# Nanobody mutations at the surface of a Polaribacter PLAT domain-containing protein

A tyrosine in a loop of the target, a PLAT domain-containing protein from Polaribacter, meets several CDR3 side chains of the starting nanobody. The structures and effects described here come from a structural model and are plausible predictions that no experiment has verified.

Target sequence: MKLKIIFLVSLLAFLGCSETTETTLELCNECVIIDNNLYNKTATTGYNISNAVLNGDLLTVNIAASGCDGNSWSATLVDANLILESNPTQRNIKINFVNKEACLAVWSKDFTFNISHLKESNTTILLNLYGWDSQIQY

Starting nanobody sequence: QVQLQESGGGLVQAGGSLRLSCAVSGIIFSLSWMYWYRQAPGKQRELVAIILSGGRAGYADSAKGRFTISRDNTKNTVYLQMDNLKPEDTAVYYCNAVRKPYDYWGQGTQVTVSS

Predicted structure:
Amino acid sequence: MKLKIIFLVSLLAFLGCSETTETTLELCNECVIIDNNLYNKTATTGYNISNAVLNGDLLTVNIAASGCDGNSWSATLVDANLILESNPTQRNIKINFVNKEACLAVWSKDFTFNISHLKESNTTILLNLYGWDSQIQY
Amino acid sequence: QVQLQESGGGLVQAGGSLRLSCAVSGIIFSLSWMYWYRQAPGKQRELVAIILSGGRAGYADSAKGRFTISRDNTKNTVYLQMDNLKPEDTAVYYCNAVRKPYDYWGQGTQVTVSS
């Protein structure tokens, strides 16, 4: 009785821990989230930004990474929810990139984000995309 | 090997000033975007200031009017001049260098502002 109870409790605790940890944060693909905590937690490794082009409200970012074909990749644009004091004002944005592909070939893929929610007026702002070497005027 | 070394932290009374420095080696500093972050005990790391490769600066609300970020590309160094310091500015201050596809962090320097 005593030994079986200890054994069952140990197995349950072990299984419970292994199922709930290490879940990759699943976010919407090609969406924009304004969240400072998420921005700070978002990893910047595992991909490279090859190009970023703004056309109206649509920001297209080309992401390169290792993978099988890139078709299962997911990318979310995360805004830091900070308006940096300057003229024009600045906002910081970062890609949350999810890649579950295990192949070693390098692929690239475009992700398009509607950034209209990042400004509330027609005043020009500058966007600082983490991992990109130019400011984006919006 | 890339190295970021912060210096200039310490203990200062409220209303005082400190100048932080971050010496950078192992990358092309003039092409890097430079950041100062800080982290107080029990809080998340927060951005204080940014200076881009072209020299454009930006400041968080908490830093505006009191802190000045600058860079010297001949010395591969970024600075944070902190004036009119308040106890709320007490934190470990981190230097961060971004040059795609990589980012690099210093080990931090403690700033303590006593009332």

Numbering is sequential along each chain. That tyrosine is target Y130, and the site also takes in nearby loops and strands. Mutations are always in the binder, and each candidate is compared with the reference, the best design so far.

## 1. N96->I, P101->V and D103->F

In CDR3, N96 hydrogen-bonds to target Y130, P101 rests against target N48, and D103 hydrogen-bonds to target T44 and Y130. In this variant, the predicted association is far weaker than in the reference. The model finds no reliable pose. Losing polar partners for Y130 may contribute, but the three effects cannot be separated.

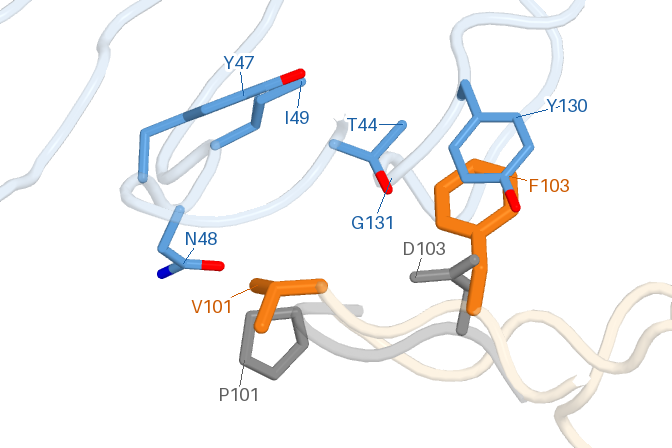
D103->F and P101->V overlaid on the earlier pose near target T44, N48 and Y130, with old side chains gray, new ones orange and target residues blue. Only one of the repeated predictions is pictured each time, with dashes for its possible hydrogen bonds; a bond that most other predictions lack is treated as absent in the text.

## 2. N96->Y

The binder's N96 amide hydrogen-bonds to target Y130. Relative to the reference, N96->Y seems to strongly disfavor complex formation. No dependable placement emerges. Tyrosine can also hydrogen-bond, but its hydroxyl probably reaches too far to replace the amide.

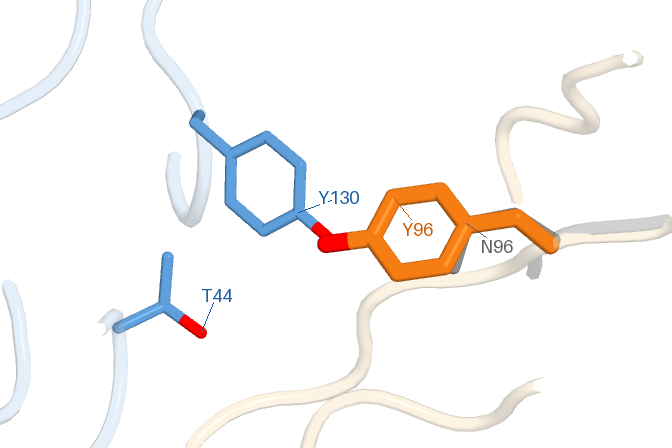
N96->Y overlaid on the earlier pose, with target T44 and Y130.

## 3. W33->F

W33 in CDR1 lies against target N128, D133, S134 and Q135. With phenylalanine here, the predicted outcome for binding is a steep decline. The pose becomes uncertain, suggesting that a single ring cannot cover the surface spanned by the indole.

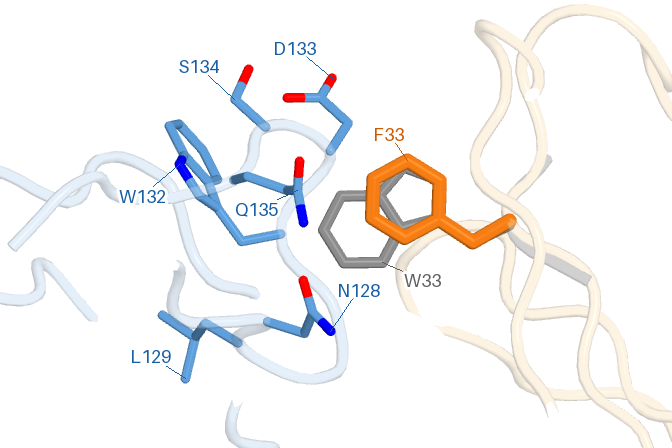
W33->F overlaid on the earlier pose, with target N128, D133, S134 and Q135.

## 4. D103->L

The binder's D103 hydrogen-bonds to target T44 and Y130 and also leans on that tyrosine. The binder with D103->L is predicted to underperform the reference by a wide margin. Its position on the target is unresolved. Leucine is similar in shape to aspartate but cannot accept hydrogen bonds, which likely explains the loss.

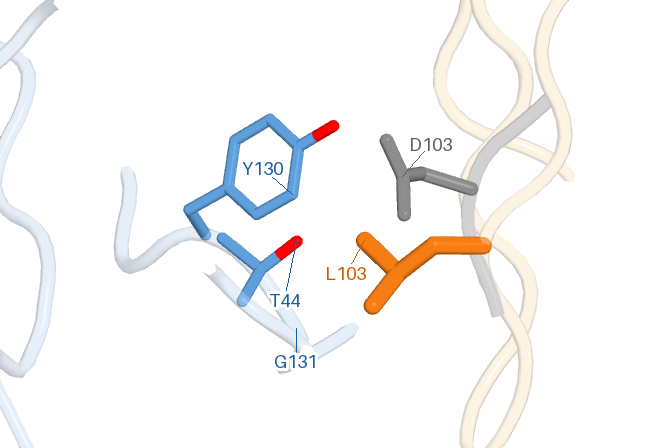
D103->L with target T44, Y130 and G131.

## 5. I28->D, K100->G and D103->E

I28 in CDR1 has no consistent target contact. In CDR3, K100 lies against target G131 and W132, while D103 bonds to target T44 and Y130. One would expect this variant to bind more tightly than the reference, and it becomes the new reference, carrying all three mutations forward.

Binder D28 still has no consistent partner. The G100 backbone hydrogen-bonds to target D133, and E103 keeps its bond and packing with Y130 but not the bond to T44. Glycine may let the loop turn toward D133 while glutamate preserves the carboxylate, although no mutation can be credited alone.

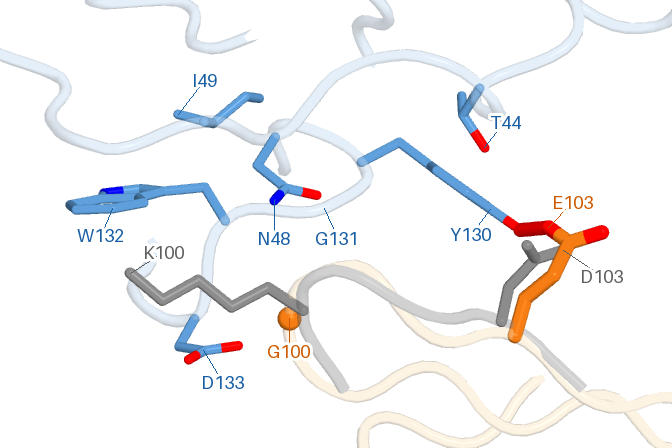
K100->G and D103->E with target T44, Y130, G131, W132 and D133.

## 6. W33->Y, Y59->F and G100->N

Binder W33 covers target N128 and D133 to Q135, Y59 in CDR2 pairs backbone to backbone with target E85, and G100 bonds to target D133. Modelled binding is much weaker than in the reference, with no trustworthy pose. Given candidate 3, losing the indole may be enough, though the other mutations could contribute.

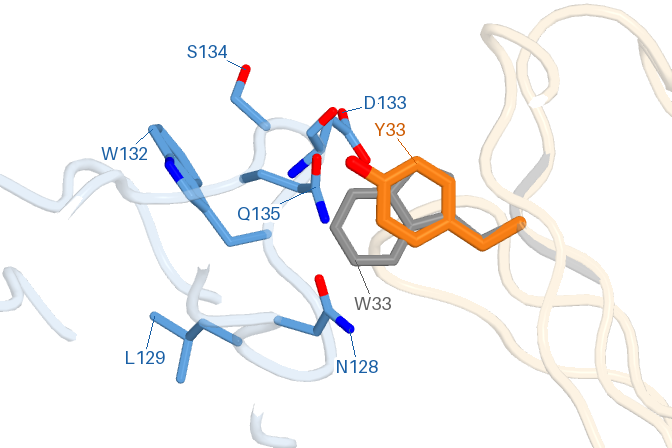
W33->Y overlaid on the earlier pose, with target N128, D133, S134 and Q135.

## 7. G58->S

G58 in CDR2 only grazes target L84, E85 and Q90. Relative to the reference, G58->S appears in the model to strongly disfavor the complex. No clear binding mode remains. This glycine sits between binder A57 and Y59, whose backbones both bond to the target, so a side chain may crowd or distort that stretch.

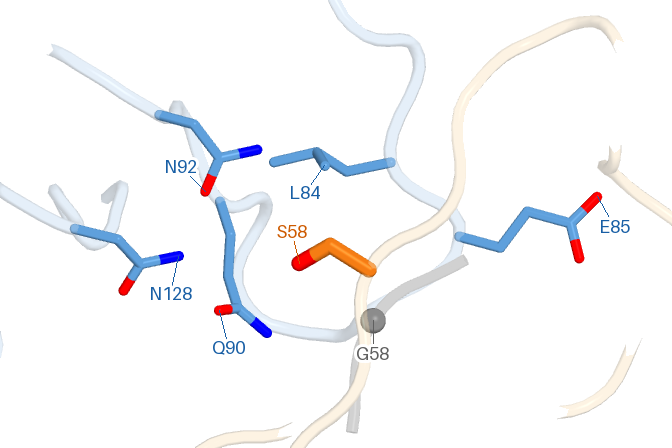
G58->S with target L84, E85 and Q90.

## 8. R56->Q

R56 in CDR2 lies along target L126 and hydrogen-bonds to target Q135. The computed result of substituting glutamine is a large decline in binding. The model cannot settle on a pose. Glutamine is shorter and uncharged, and probably cannot serve both partners as arginine does.

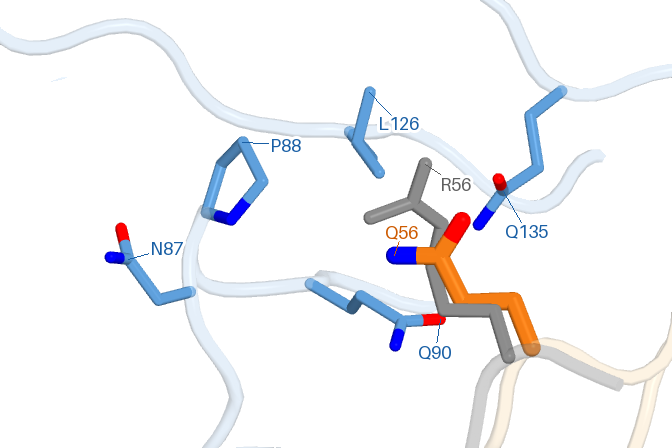
R56->Q with target Q90, L126 and Q135.

## 9. A57->T, G58->A and G100->R

The backbones of binder A57 and G100 bond to target Q90 and D133, respectively, while G58 skims target L84, E85 and Q90. This binder is predicted to fall far short of the reference and has no reliable placement. Replacing two glycines may restrict the backbone, and any attraction between the arginine and D133 apparently fails to compensate.

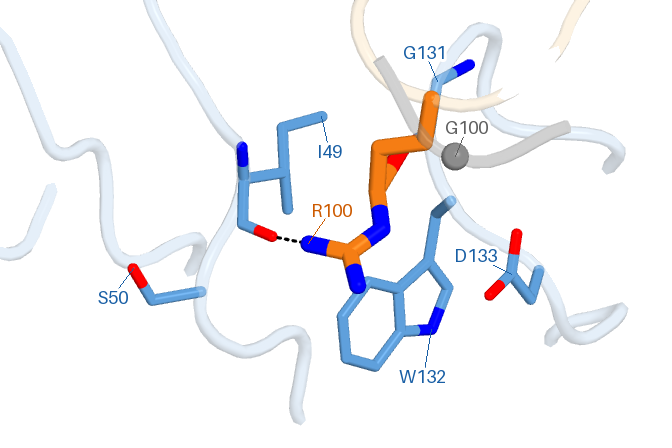
G100->R with target G131, W132 and D133.

## 10. N96->H

In the current reference, binder N96 makes only marginal contact with target Y130. One would expect the N96->H variant to bind much more tightly, and it becomes the reference.

H96 hydrogen-bonds to Y130, and the gain comes even though binder G100 loses its backbone bond to target D133. Histidine reaches a little farther than asparagine and is more compact than tyrosine, so it plausibly places a polar atom at a suitable distance.

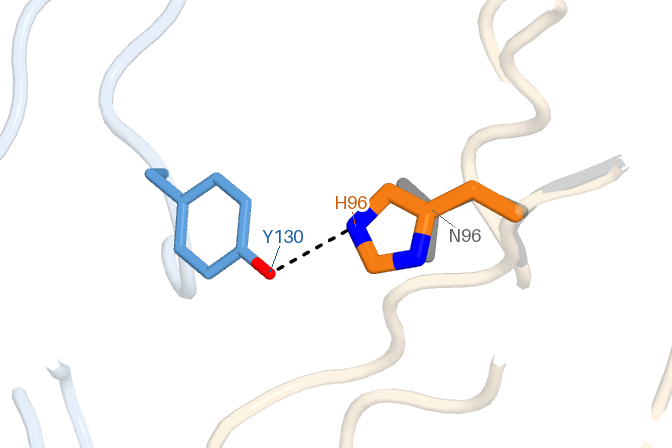
N96->H with target Y130.

## 11. I50->P, Y59->S and P101->E

Binder I50 brushes target L84, N92 and N128, Y59 pairs with the backbone of target E85, and P101 rests on target N48. In this variant, the predicted interaction is far weaker than in the reference. The pose is indeterminate. Proline could disrupt the strand leading into CDR2, but the individual effects are unknown.

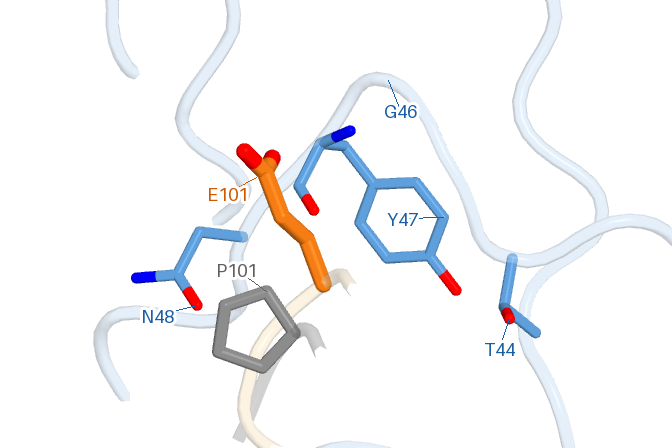
P101->E with target T44, Y47 and N48.

## 12. R56->N, A57->Q and Y59->V

Binder R56 contacts target Q90, L126 and Q135, while the A57 and Y59 backbones bond to target Q90 and E85. Relative to the reference, these CDR2 mutations seem to strongly disfavor complex formation. No convincing pose is found. As in candidate 8, shortening the arginine is a likely contributor.

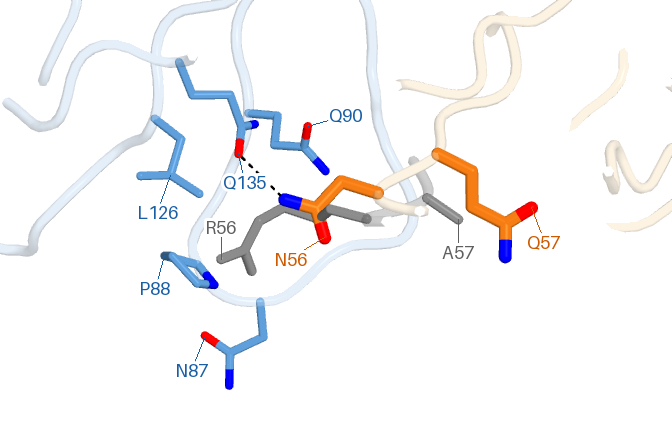
R56->N and A57->Q with target Q90, L126 and Q135.

## 13. A57->S, G100->S and P101->N

Binder A57 bonds through its backbone to target Q90, G100 now just grazes target G131, and P101 rests on target N48. The predicted outcome of the three mutations is a decline in binding.

S57 keeps the Q90 bond, S100 lightly touches G131 and D133, and N101 hydrogen-bonds to N48 and the backbone of target Y47. The added bonds do not explain the result. Replacing a glycine and a proline may alter the preferred shape of CDR3.

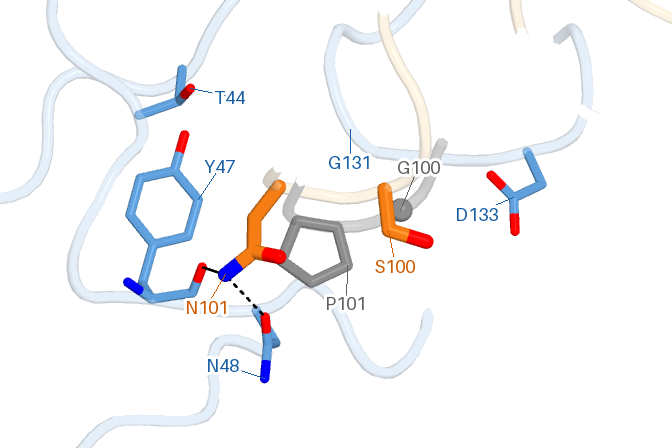
P101->N and G100->S with target Y47, N48, G131 and D133.

## 14. G100->A

Binder G100 has only a glancing contact with target G131. The binder with G100->A is predicted to underperform the reference substantially. The alanine sits against G131, so lost contact is not the explanation. This version of CDR3 may need a backbone conformation that glycine favors, although the starting loop accommodated lysine.

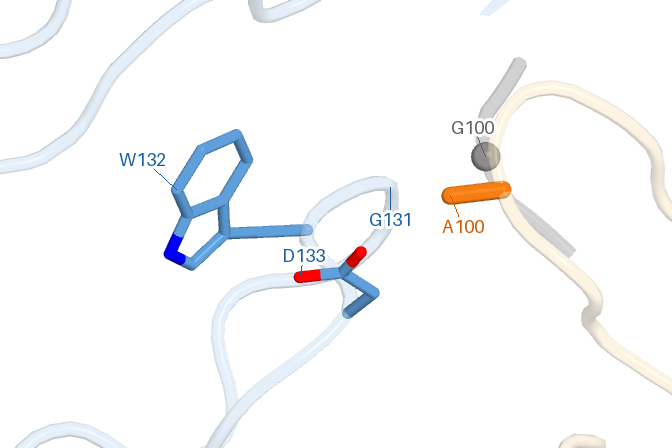
G100->A with target G131, W132 and D133.

## 15. G58->A

Binder G58 lies at the edge of contact with target L84, E85 and Q90. One would expect the G58->A variant to bind far more weakly than the reference. It yields no credible pose. Together with candidate 7, this suggests that even a small side chain, polar or not, is unwelcome here.

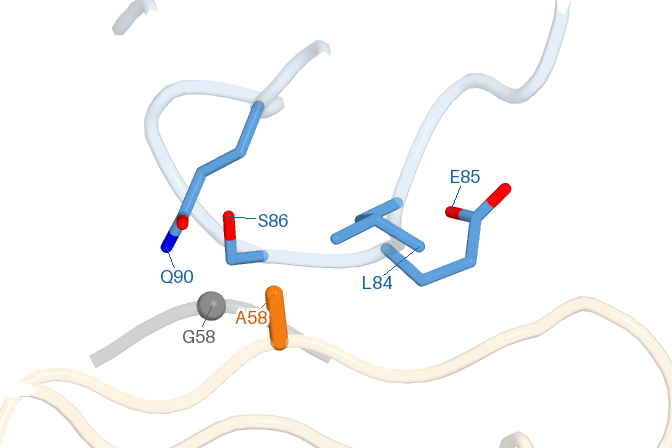
G58->A with target L84, E85, S86 and Q90.

## The resulting design

Candidate 10 is the best overall, carrying I28->D, N96->H, K100->G and D103->E. Its interface is modelled with confidence, and its predicted binding is far better than that of the starting nanobody.

Final sequence: QVQLQESGGGLVQAGGSLRLSCAVSGIDFSLSWMYWYRQAPGKQRELVAIILSGGRAGYADSAKGRFTISRDNTKNTVYLQMDNLKPEDTAVYYCHAVRGPYEYWGQGTQVTVSS

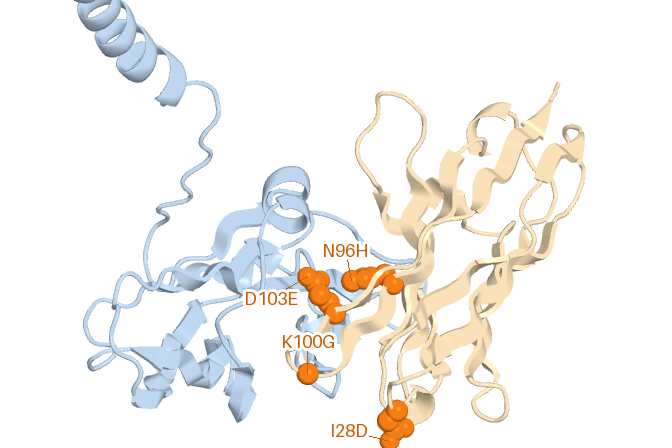
The final complex, with the target pale blue, the binder pale orange and side chains that differ from the start shown as orange spheres.

## What the predictions favor at this site

Around target Y130, the predictions favor polar partners of suitable reach: histidine at binder position 96 and a carboxylate at 103, with binder Y35 and V98 packing against the tyrosine. They also favor the broad indole of binder W33 over target N128, D133 and S134, and the long R56 side chain across target Q90, L126 and Q135.

Binder G58 is best kept, between the backbone bonds from A57 and Y59 to target Q90 and E85, as is G100 in the final CDR3. The binder's framework adds L47 against target L82 and L84 and a salt bridge from K64 to target E85, though neither position was varied.

The predictions disfavor tyrosine at binder position 96, hydrophobic residues at 103, smaller rings at 33, shorter side chains at 56 and replacement of either glycine. Additional contacts alone do not ensure better predicted binding.